User: The target is the NTP pyrophosphohydrolase MazG putative catalytic core domain-containing protein from Embleya.

Target sequence: MDADTWAAIEQLRRWLDAHHHAAGDDPVPLRILKIMEEAGEVAAAYHGVLGANPRKGVTHTLDDVRLELCDVIATAAVALATLCPDPQAEFRRHLDHLVQRALPPNTPRP

Starting minibinder: GLLDGFDFEDSPFYEYIEAGFKIIIDYAKKYAKNPGSDESIKEMLKSFKRFKSGVLEDEELVDKVMARLEKKVEEILKNR

Predicted complex (target, then binder):
Amino acid sequence: MDADTWAAIEQLRRWLDAHHHAAGDDPVPLRILKIMEEAGEVAAAYHGVLGANPRKGVTHTLDDVRLELCDVIATAAVALATLCPDPQAEFRRHLDHLVQRALPPNTPRP
Amino acid sequence: GLLDGFDFEDSPFYEYIEAGFKIIIDYAKKYAKNPGSDESIKEMLKSFKRFKSGVLEDEELVDKVMARLEKKVEEILKNR
């Protein structure tokens, strides 16, 4: 995610702060719950691709699933931006760590 | 615990549902007296219901789980 993308995430975070109802509370609990909500929407959309409810059949496409995945990514990025002053740098460091852990040097597997 | 009497421990989302309960209850206990908290709590309950509807695919179970959460929240708000 580039700097322009993180700037857009910061705009969304500021919008949420401007439309927040409670005075003097902690916004983090709701922003965590929103990540969970969007993960549920991914699951629902994918069940719709599979036609998992035989009475309804196929109700969704993989395009729908991709849009819900974008919602998961955006809401998680907003929550991260709520919790830290430089979410771009924090995400980059952690992503580099995950790549190093998952992609070790050319070591043969059994 | 908070989900005693519900028969969905086999769901891969059981721990997430329990965590959502704790998040909303803890928020309500801390901020029930704050101006505007009723609206924030309502938004949390709506968001959490949408999560459960997406992952449980059992509307009757979702309604029962939500009713228990709403009852606990109502008790907290009554005593604020």

Reply: All structures and binding effects described here are predictions, and none has been measured.

User: What happens with lysine in place of Glu39, in the binder's second helix?

Reply: Predicted affinity decreases, so the starting design remains the current lead. Either side chain rests against the target's His21. The charge reversal may be unfavorable, but the contacts show no cause.

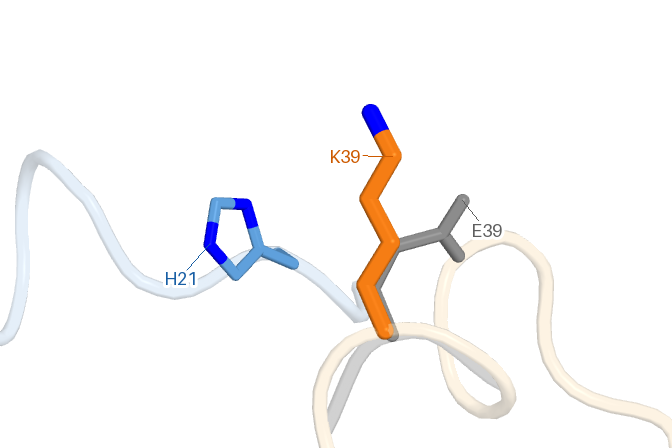
Lysine in place of Glu39 near target His21, with the old side chain gray, the new one orange and the target residue blue. In every panel, a dashed line is a polar contact in that particular model; some don't hold up in repeat predictions, and the text doesn't count them.

User: What about asparagine in place of Tyr31, tyrosine in place of Met44 and arginine in place of Phe51?

Reply: The design ranks far worse and has no reliable bound arrangement. In the lead, Tyr31 lies against the target's Asp25 and Asp26, Met44 against its Pro29, Leu30 and Leu33, and Phe51 against its Met36. Added bulk or charge could disrupt the nonpolar packing, but no mutation can be singled out.

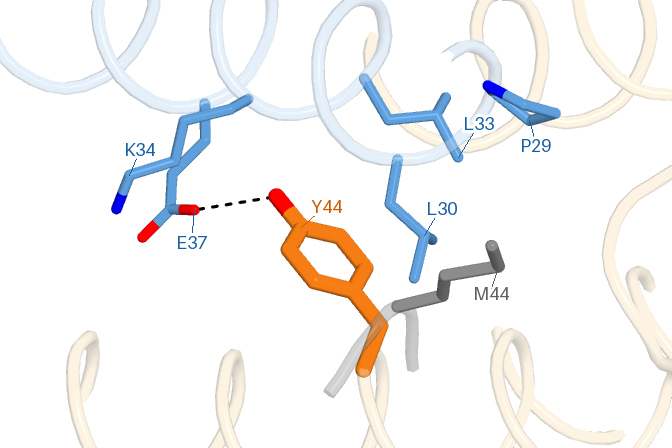
Tyrosine in place of Met44, with target Pro29, Leu30 and Leu33.

User: And leucine in place of Ser40, asparagine in place of Ser47 and histidine in place of Arg50, all in the second helix?

Reply: Predicted affinity decreases sharply, and the binder's placement becomes uncertain. Ser40 only grazes the target in the lead, but Ser47 hydrogen-bonds to the target's Glu37 and Leu33 backbone, and Arg50 forms a salt bridge with that glutamate. Histidine, shorter and mostly neutral, probably cannot replace the bridge, though the other mutations may also contribute.

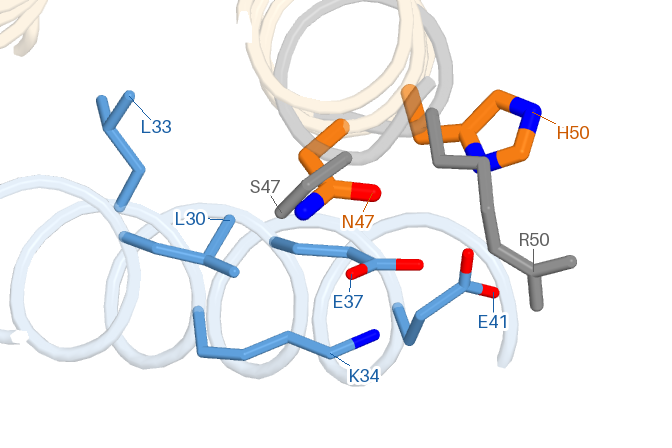
Asparagine in place of Ser47 and histidine in place of Arg50, with target Leu33 and Glu37.

User: How about phenylalanine in place of Tyr27, methionine in place of Lys52 and glutamine in place of Glu57?

Reply: This ranks better and becomes the current lead, carrying all three forward. In the first helix, Phe27 still meets the target's Asp25 and Pro29 but lacks tyrosine's hydrogen bond to Asp25, which now bonds to binder Asn34. Gln57, in a loop, touches target His47 without the former hydrogen bond, and position 52 has no lasting contact either way. Binder Ser47 trades its bond to target Leu33 for packing. Which mutation helps is unresolved.

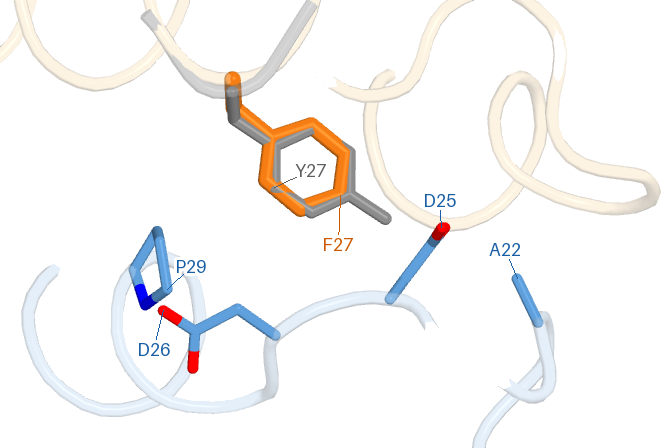
Phenylalanine in place of Tyr27, with target Asp25 and Pro29.

User: What does glutamine in place of Ser47 do?

Reply: It ranks far worse than the new lead. Glutamine keeps touching the target's Leu33 and Glu37 and reaches Lys34, but loses the hydrogen bond to Glu37. A new bond from binder Tyr31 to the target's Asp26 backbone does not compensate. The position seems suited to a short polar side chain.

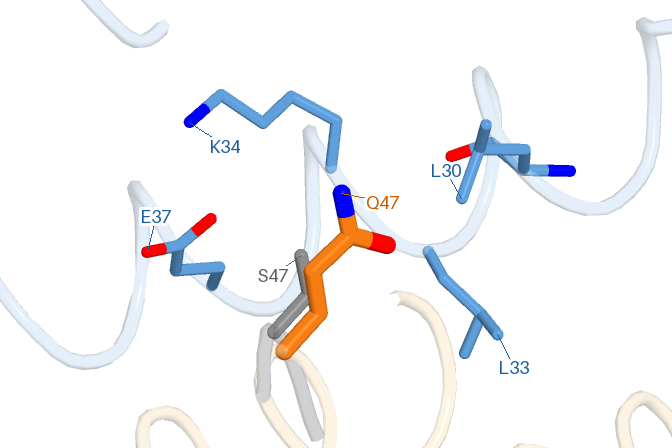
Glutamine in place of Ser47, with target Leu33, Lys34 and Glu37.

User: What about tyrosine in place of Phe27, serine in place of Glu39 and isoleucine in place of Phe51?

Reply: Predicted affinity decreases greatly. Tyr27 regains its bond to target Asp25, and position 39 has no stable contact before or after. Ile51 touches the target's Leu33 and Glu37 as well as Met36, while binder Ser47 loses its packing against the first two. Removing the ring at 51 may be costly, but that effect is not isolated here.

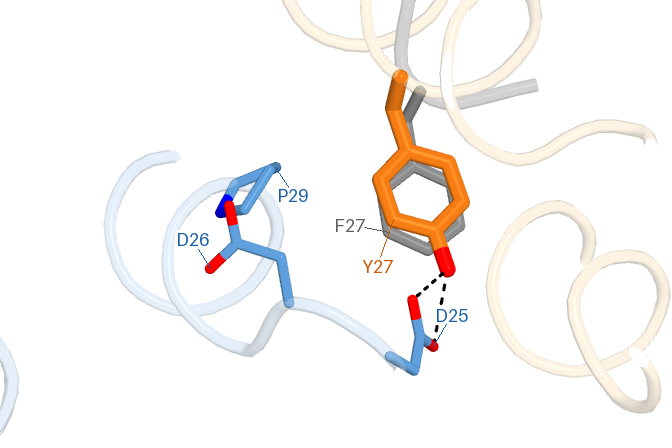
Tyrosine in place of Phe27, with target Asp25, Asp26 and Pro29.

User: And leucine in place of Phe27, arginine in place of Tyr31 and proline in place of Ser40?

Reply: The design ranks far worse, with no dependable docking. It removes both rings that cover the target's Asp25, Asp26 and Pro29, and puts proline, which often distorts helices, into the second helix. Any of these could be responsible.

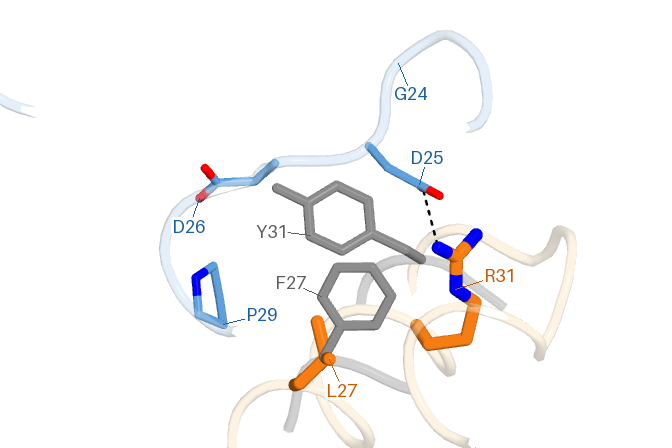
Arginine in place of Tyr31 and leucine in place of Phe27, with target Asp25, Asp26 and Pro29.

User: How does leucine in place of Phe51 fare?

Reply: Predicted affinity decreases. Leucine retains the contact with target Met36 and adds Glu37, while binder Tyr16 gains packing and a backbone hydrogen bond with that methionine. The extra contacts bring no net benefit, suggesting that the broad, flat ring fits better than a branched chain.

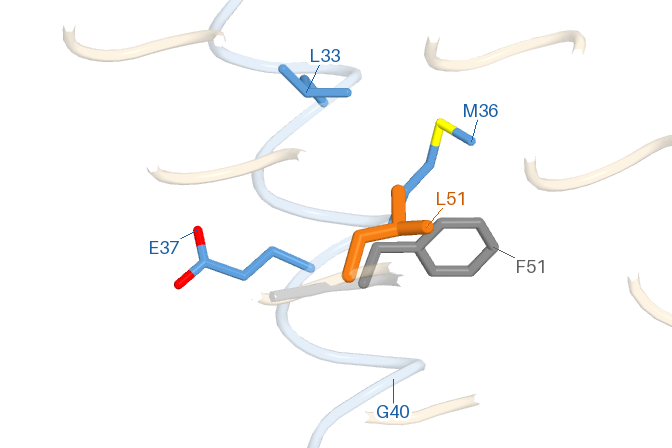
Leucine in place of Phe51, with target Met36 and Glu37.

User: What about alanine in place of Gly36, early in the second helix?

Reply: Predicted affinity increases, and Ala36 joins the current lead. Glycine hardly reaches the target's Ala22, whereas alanine sits against its Ala23. Binder Tyr31 gains a hydrogen bond to the target's Asp26 backbone, and binder Ser40 gains one to target Asp25 as Asn34 loses its own. The methyl group plausibly both fills a small gap and steadies the helix.

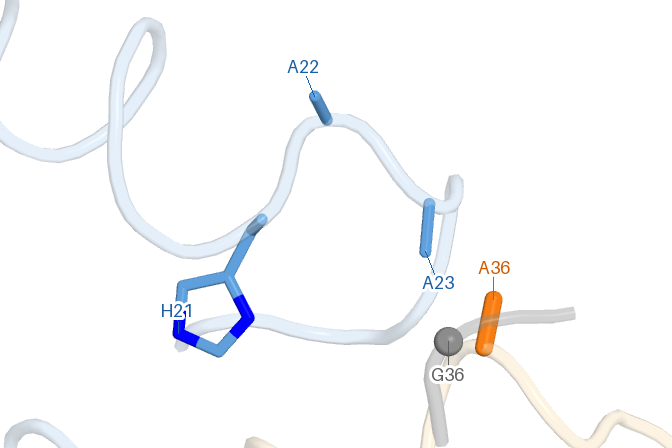
Alanine in place of Gly36, with target Ala22 and Ala23.

User: What comes of methionine in place of Gly20, histidine in place of Phe27 and tyrosine in place of Gly54?

Reply: That design ranks far worse. Where the glycines scarcely touch, Met20 presses on the target's Leu33 and Met36, and Tyr54 on its Gly40, Glu41 and Ala44, hydrogen-bonding to Glu41. His27 keeps target Pro29 but exchanges packing on Asp25 for a hydrogen bond. Binder Ser47 loses its packing, so the added bulk may shift the helices, although the more polar ring at 27 could also hurt.

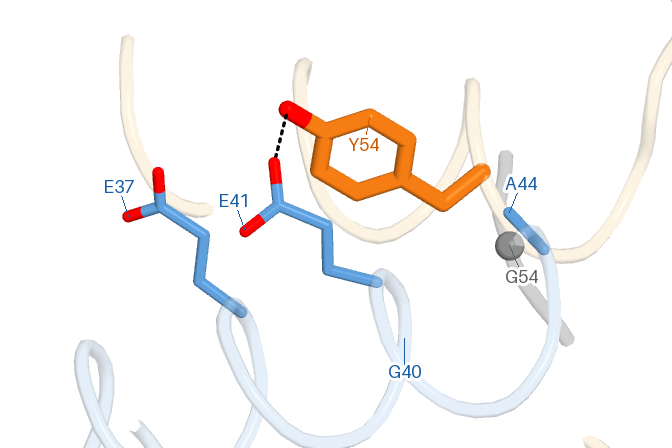
Tyrosine in place of Gly54, with target Gly40, Glu41 and Ala44.

User: And leucine in place of Phe27 by itself?

Reply: Predicted affinity decreases steeply, and the binder has no well-defined position on the target. Leucine is also hydrophobic, so the ring's size and shape against target Asp25 and Pro29 probably matter. This mutation may have been enough to undermine the earlier design that contains it.

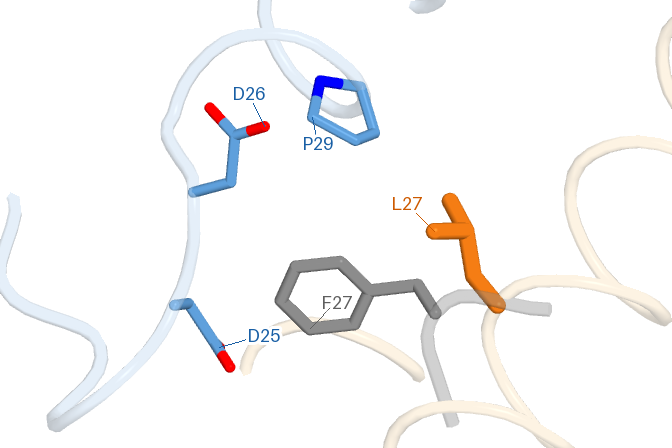
Leucine in place of Phe27, with target Asp25, Asp26 and Pro29.

User: What about leucine in place of Ile24, serine in place of Tyr31 and leucine in place of Phe51?

Reply: The combination ranks far worse. In the first helix, both position 24 and Ile23 lose contact with target Leu33, and Ser31 only brushes target Asp25, giving up tyrosine's packing and its bond to Asp26. Leu51 again meets the target's Met36 and Glu37. It is unfavorable alone in an earlier lead, and the first-helix losses likely add to the cost.

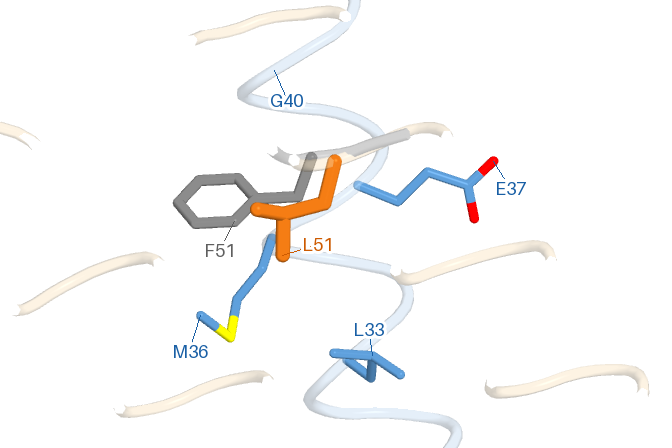
Leucine in place of Phe51, with target Leu33, Met36 and Glu37.

User: How about tyrosine in place of Phe27, asparagine in place of Ala36 and lysine in place of Glu39?

Reply: Predicted affinity decreases. Target Asp25 gains hydrogen bonds from binder Tyr27 and Asn34 but loses those from Ser37 and Ser40. Asn36 touches the target's Ala22 instead of Ala23, and position 39 still has no regular partner. The rearrangement around this target loop may be less favorable, but the individual effects cannot be separated.

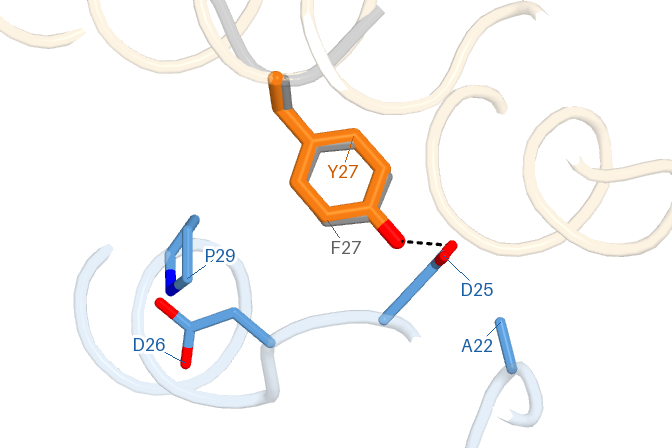
Tyrosine in place of Phe27, with target Ala22, Asp25 and Pro29.

User: What does proline in place of Tyr16, in the first helix, do?

Reply: The design ranks better, so Pro16 is carried into the current lead. Both residues only skim the target's Met36, and the contacts do not explain the gain. An effect on the binder's own shape is possible, since proline restricts the backbone.

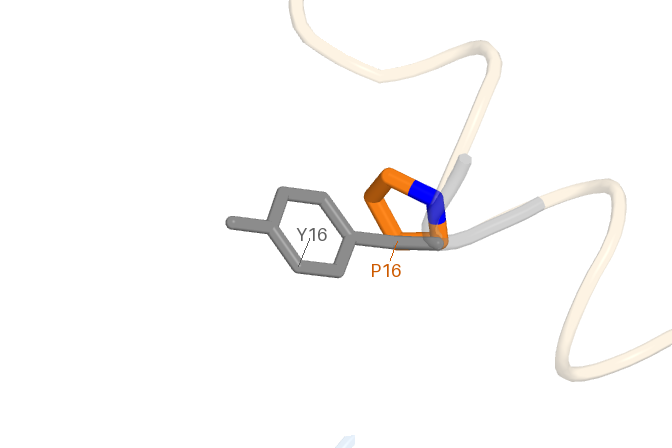
Proline in place of Tyr16, with no target residue near enough to be drawn.

User: And asparagine in place of Phe51?

Reply: There is a large decrease in predicted affinity. Asparagine still touches target Met36 and adds a hydrogen bond to its backbone, while binder Asn34 loses its bond to the target's Ala23 backbone. As with leucine, the likely problem is that a smaller side chain cannot reproduce the ring's nonpolar surface.

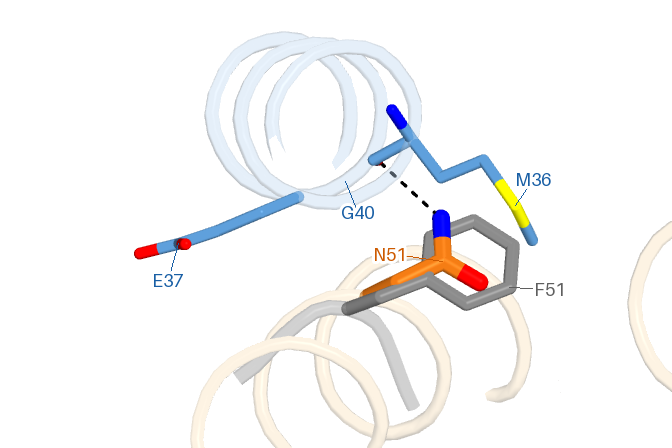
Asparagine in place of Phe51, with target Met36, Glu37 and Gly40.

User: What about methionine in place of Glu43, in the second helix?

Reply: Predicted affinity is essentially unchanged, and the lead keeps Glu43. Both side chains lean on the target's Leu30, which suggests that glutamate's carbon stem already supplies the useful contact.

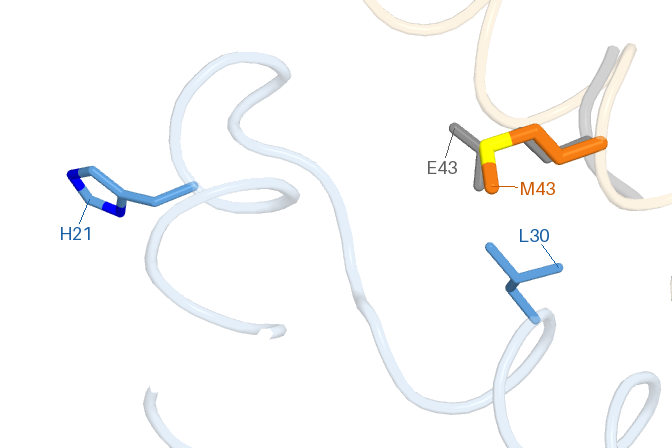
Methionine in place of Glu43, with target His21 and Leu30.

User: How does leucine in place of Met44 compare?

Reply: It ranks far worse. Leucine meets the same target residues, Pro29, Leu30 and Leu33, but binder Asn34 loses its bond to the target's Ala23 backbone. Flexible, unbranched methionine may settle into this patch in a way that leucine cannot.

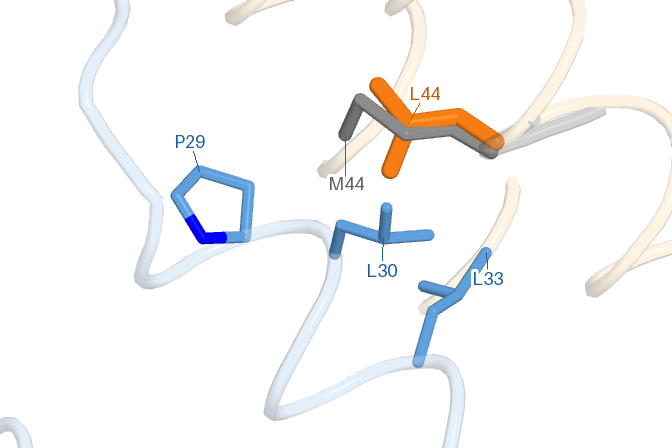
Leucine in place of Met44, with target Pro29, Leu30 and Leu33.

User: What happens with methionine in place of Val55, late in the second helix?

Reply: The design ranks about the same, so Val55 stays. Valine lightly touches the target's Gly40 and Ala43, while methionine reaches its Ala39 with no evident benefit.

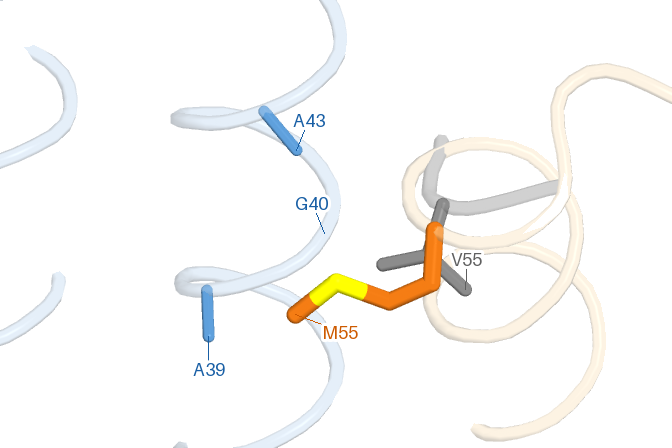
Methionine in place of Val55, with target Ala39, Gly40 and Ala43.

User: And tryptophan in place of Val55?

Reply: Predicted affinity decreases sharply. Tryptophan replaces valine's glancing contact with packing across the target's Ala39, Gly40 and Ala43. Since flexible methionine is tolerated, the large, rigid ring probably crowds this stretch of target helix.

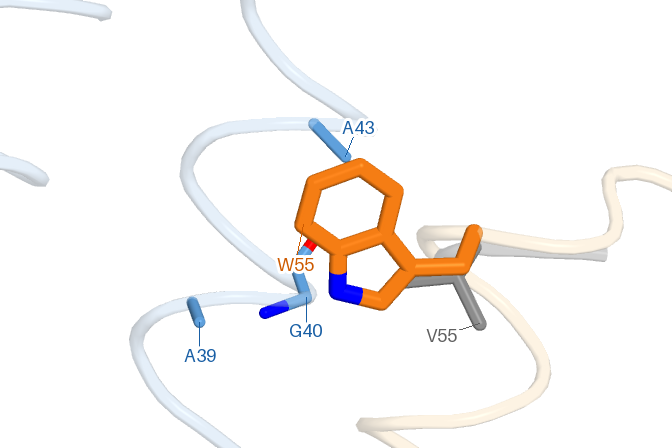
Tryptophan in place of Val55, with target Ala39, Gly40 and Ala43.

User: Which design ranks best overall?

Reply: The current lead, with Pro16, Phe27, Ala36, Met52 and Gln57. It ranks far better than the start, and its interface is predicted with confidence.

Its sequence: GLLDGFDFEDSPFYEPIEAGFKIIIDFAKKYAKNPASDESIKEMLKSFKRFMSGVLQDEELVDKVMARLEKKVEEILKNR

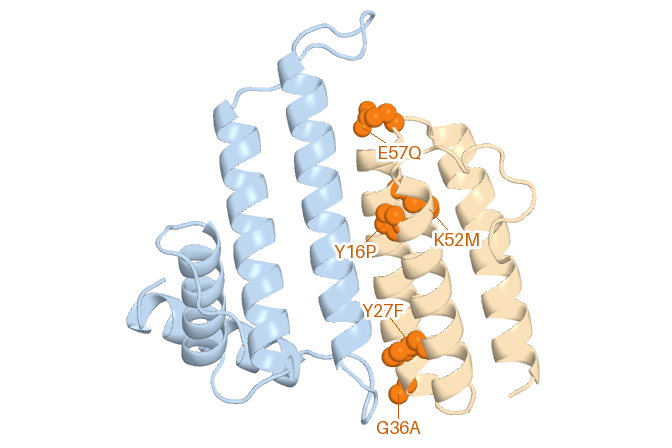
The final complex, with the target pale blue, the binder pale orange and side chains that differ from the start as orange spheres.

User: What does this target want from a binder?

Reply: The predictions favor a closely fitted nonpolar surface over the target's Pro29, Leu30, Leu33 and Met36. On the binder, that means aromatic rings at 27 and 51, both phenylalanine in the best design, and methionine at 44, supported by Ile23, Ile24 and Phe48.

Polar contacts flank this core. The binder's small Ser47 and positive Arg50 engage target Glu37, while binder Tyr31, Asn34, Ser37 and Ser40 hydrogen-bond to the target loop from Ala23 to Asp26, though of these only Ser47 is tested alone. Alanine is favored over glycine at binder position 36, as is proline over tyrosine at 16, and positions 43 and 55 tolerate methionine.

The predictions argue against leucine at 27, 44 or 51, asparagine at 51, glutamine at 47, lysine at 39 and tryptophan at 55. They appear to favor side chains of a fitting shape over those that simply add contacts.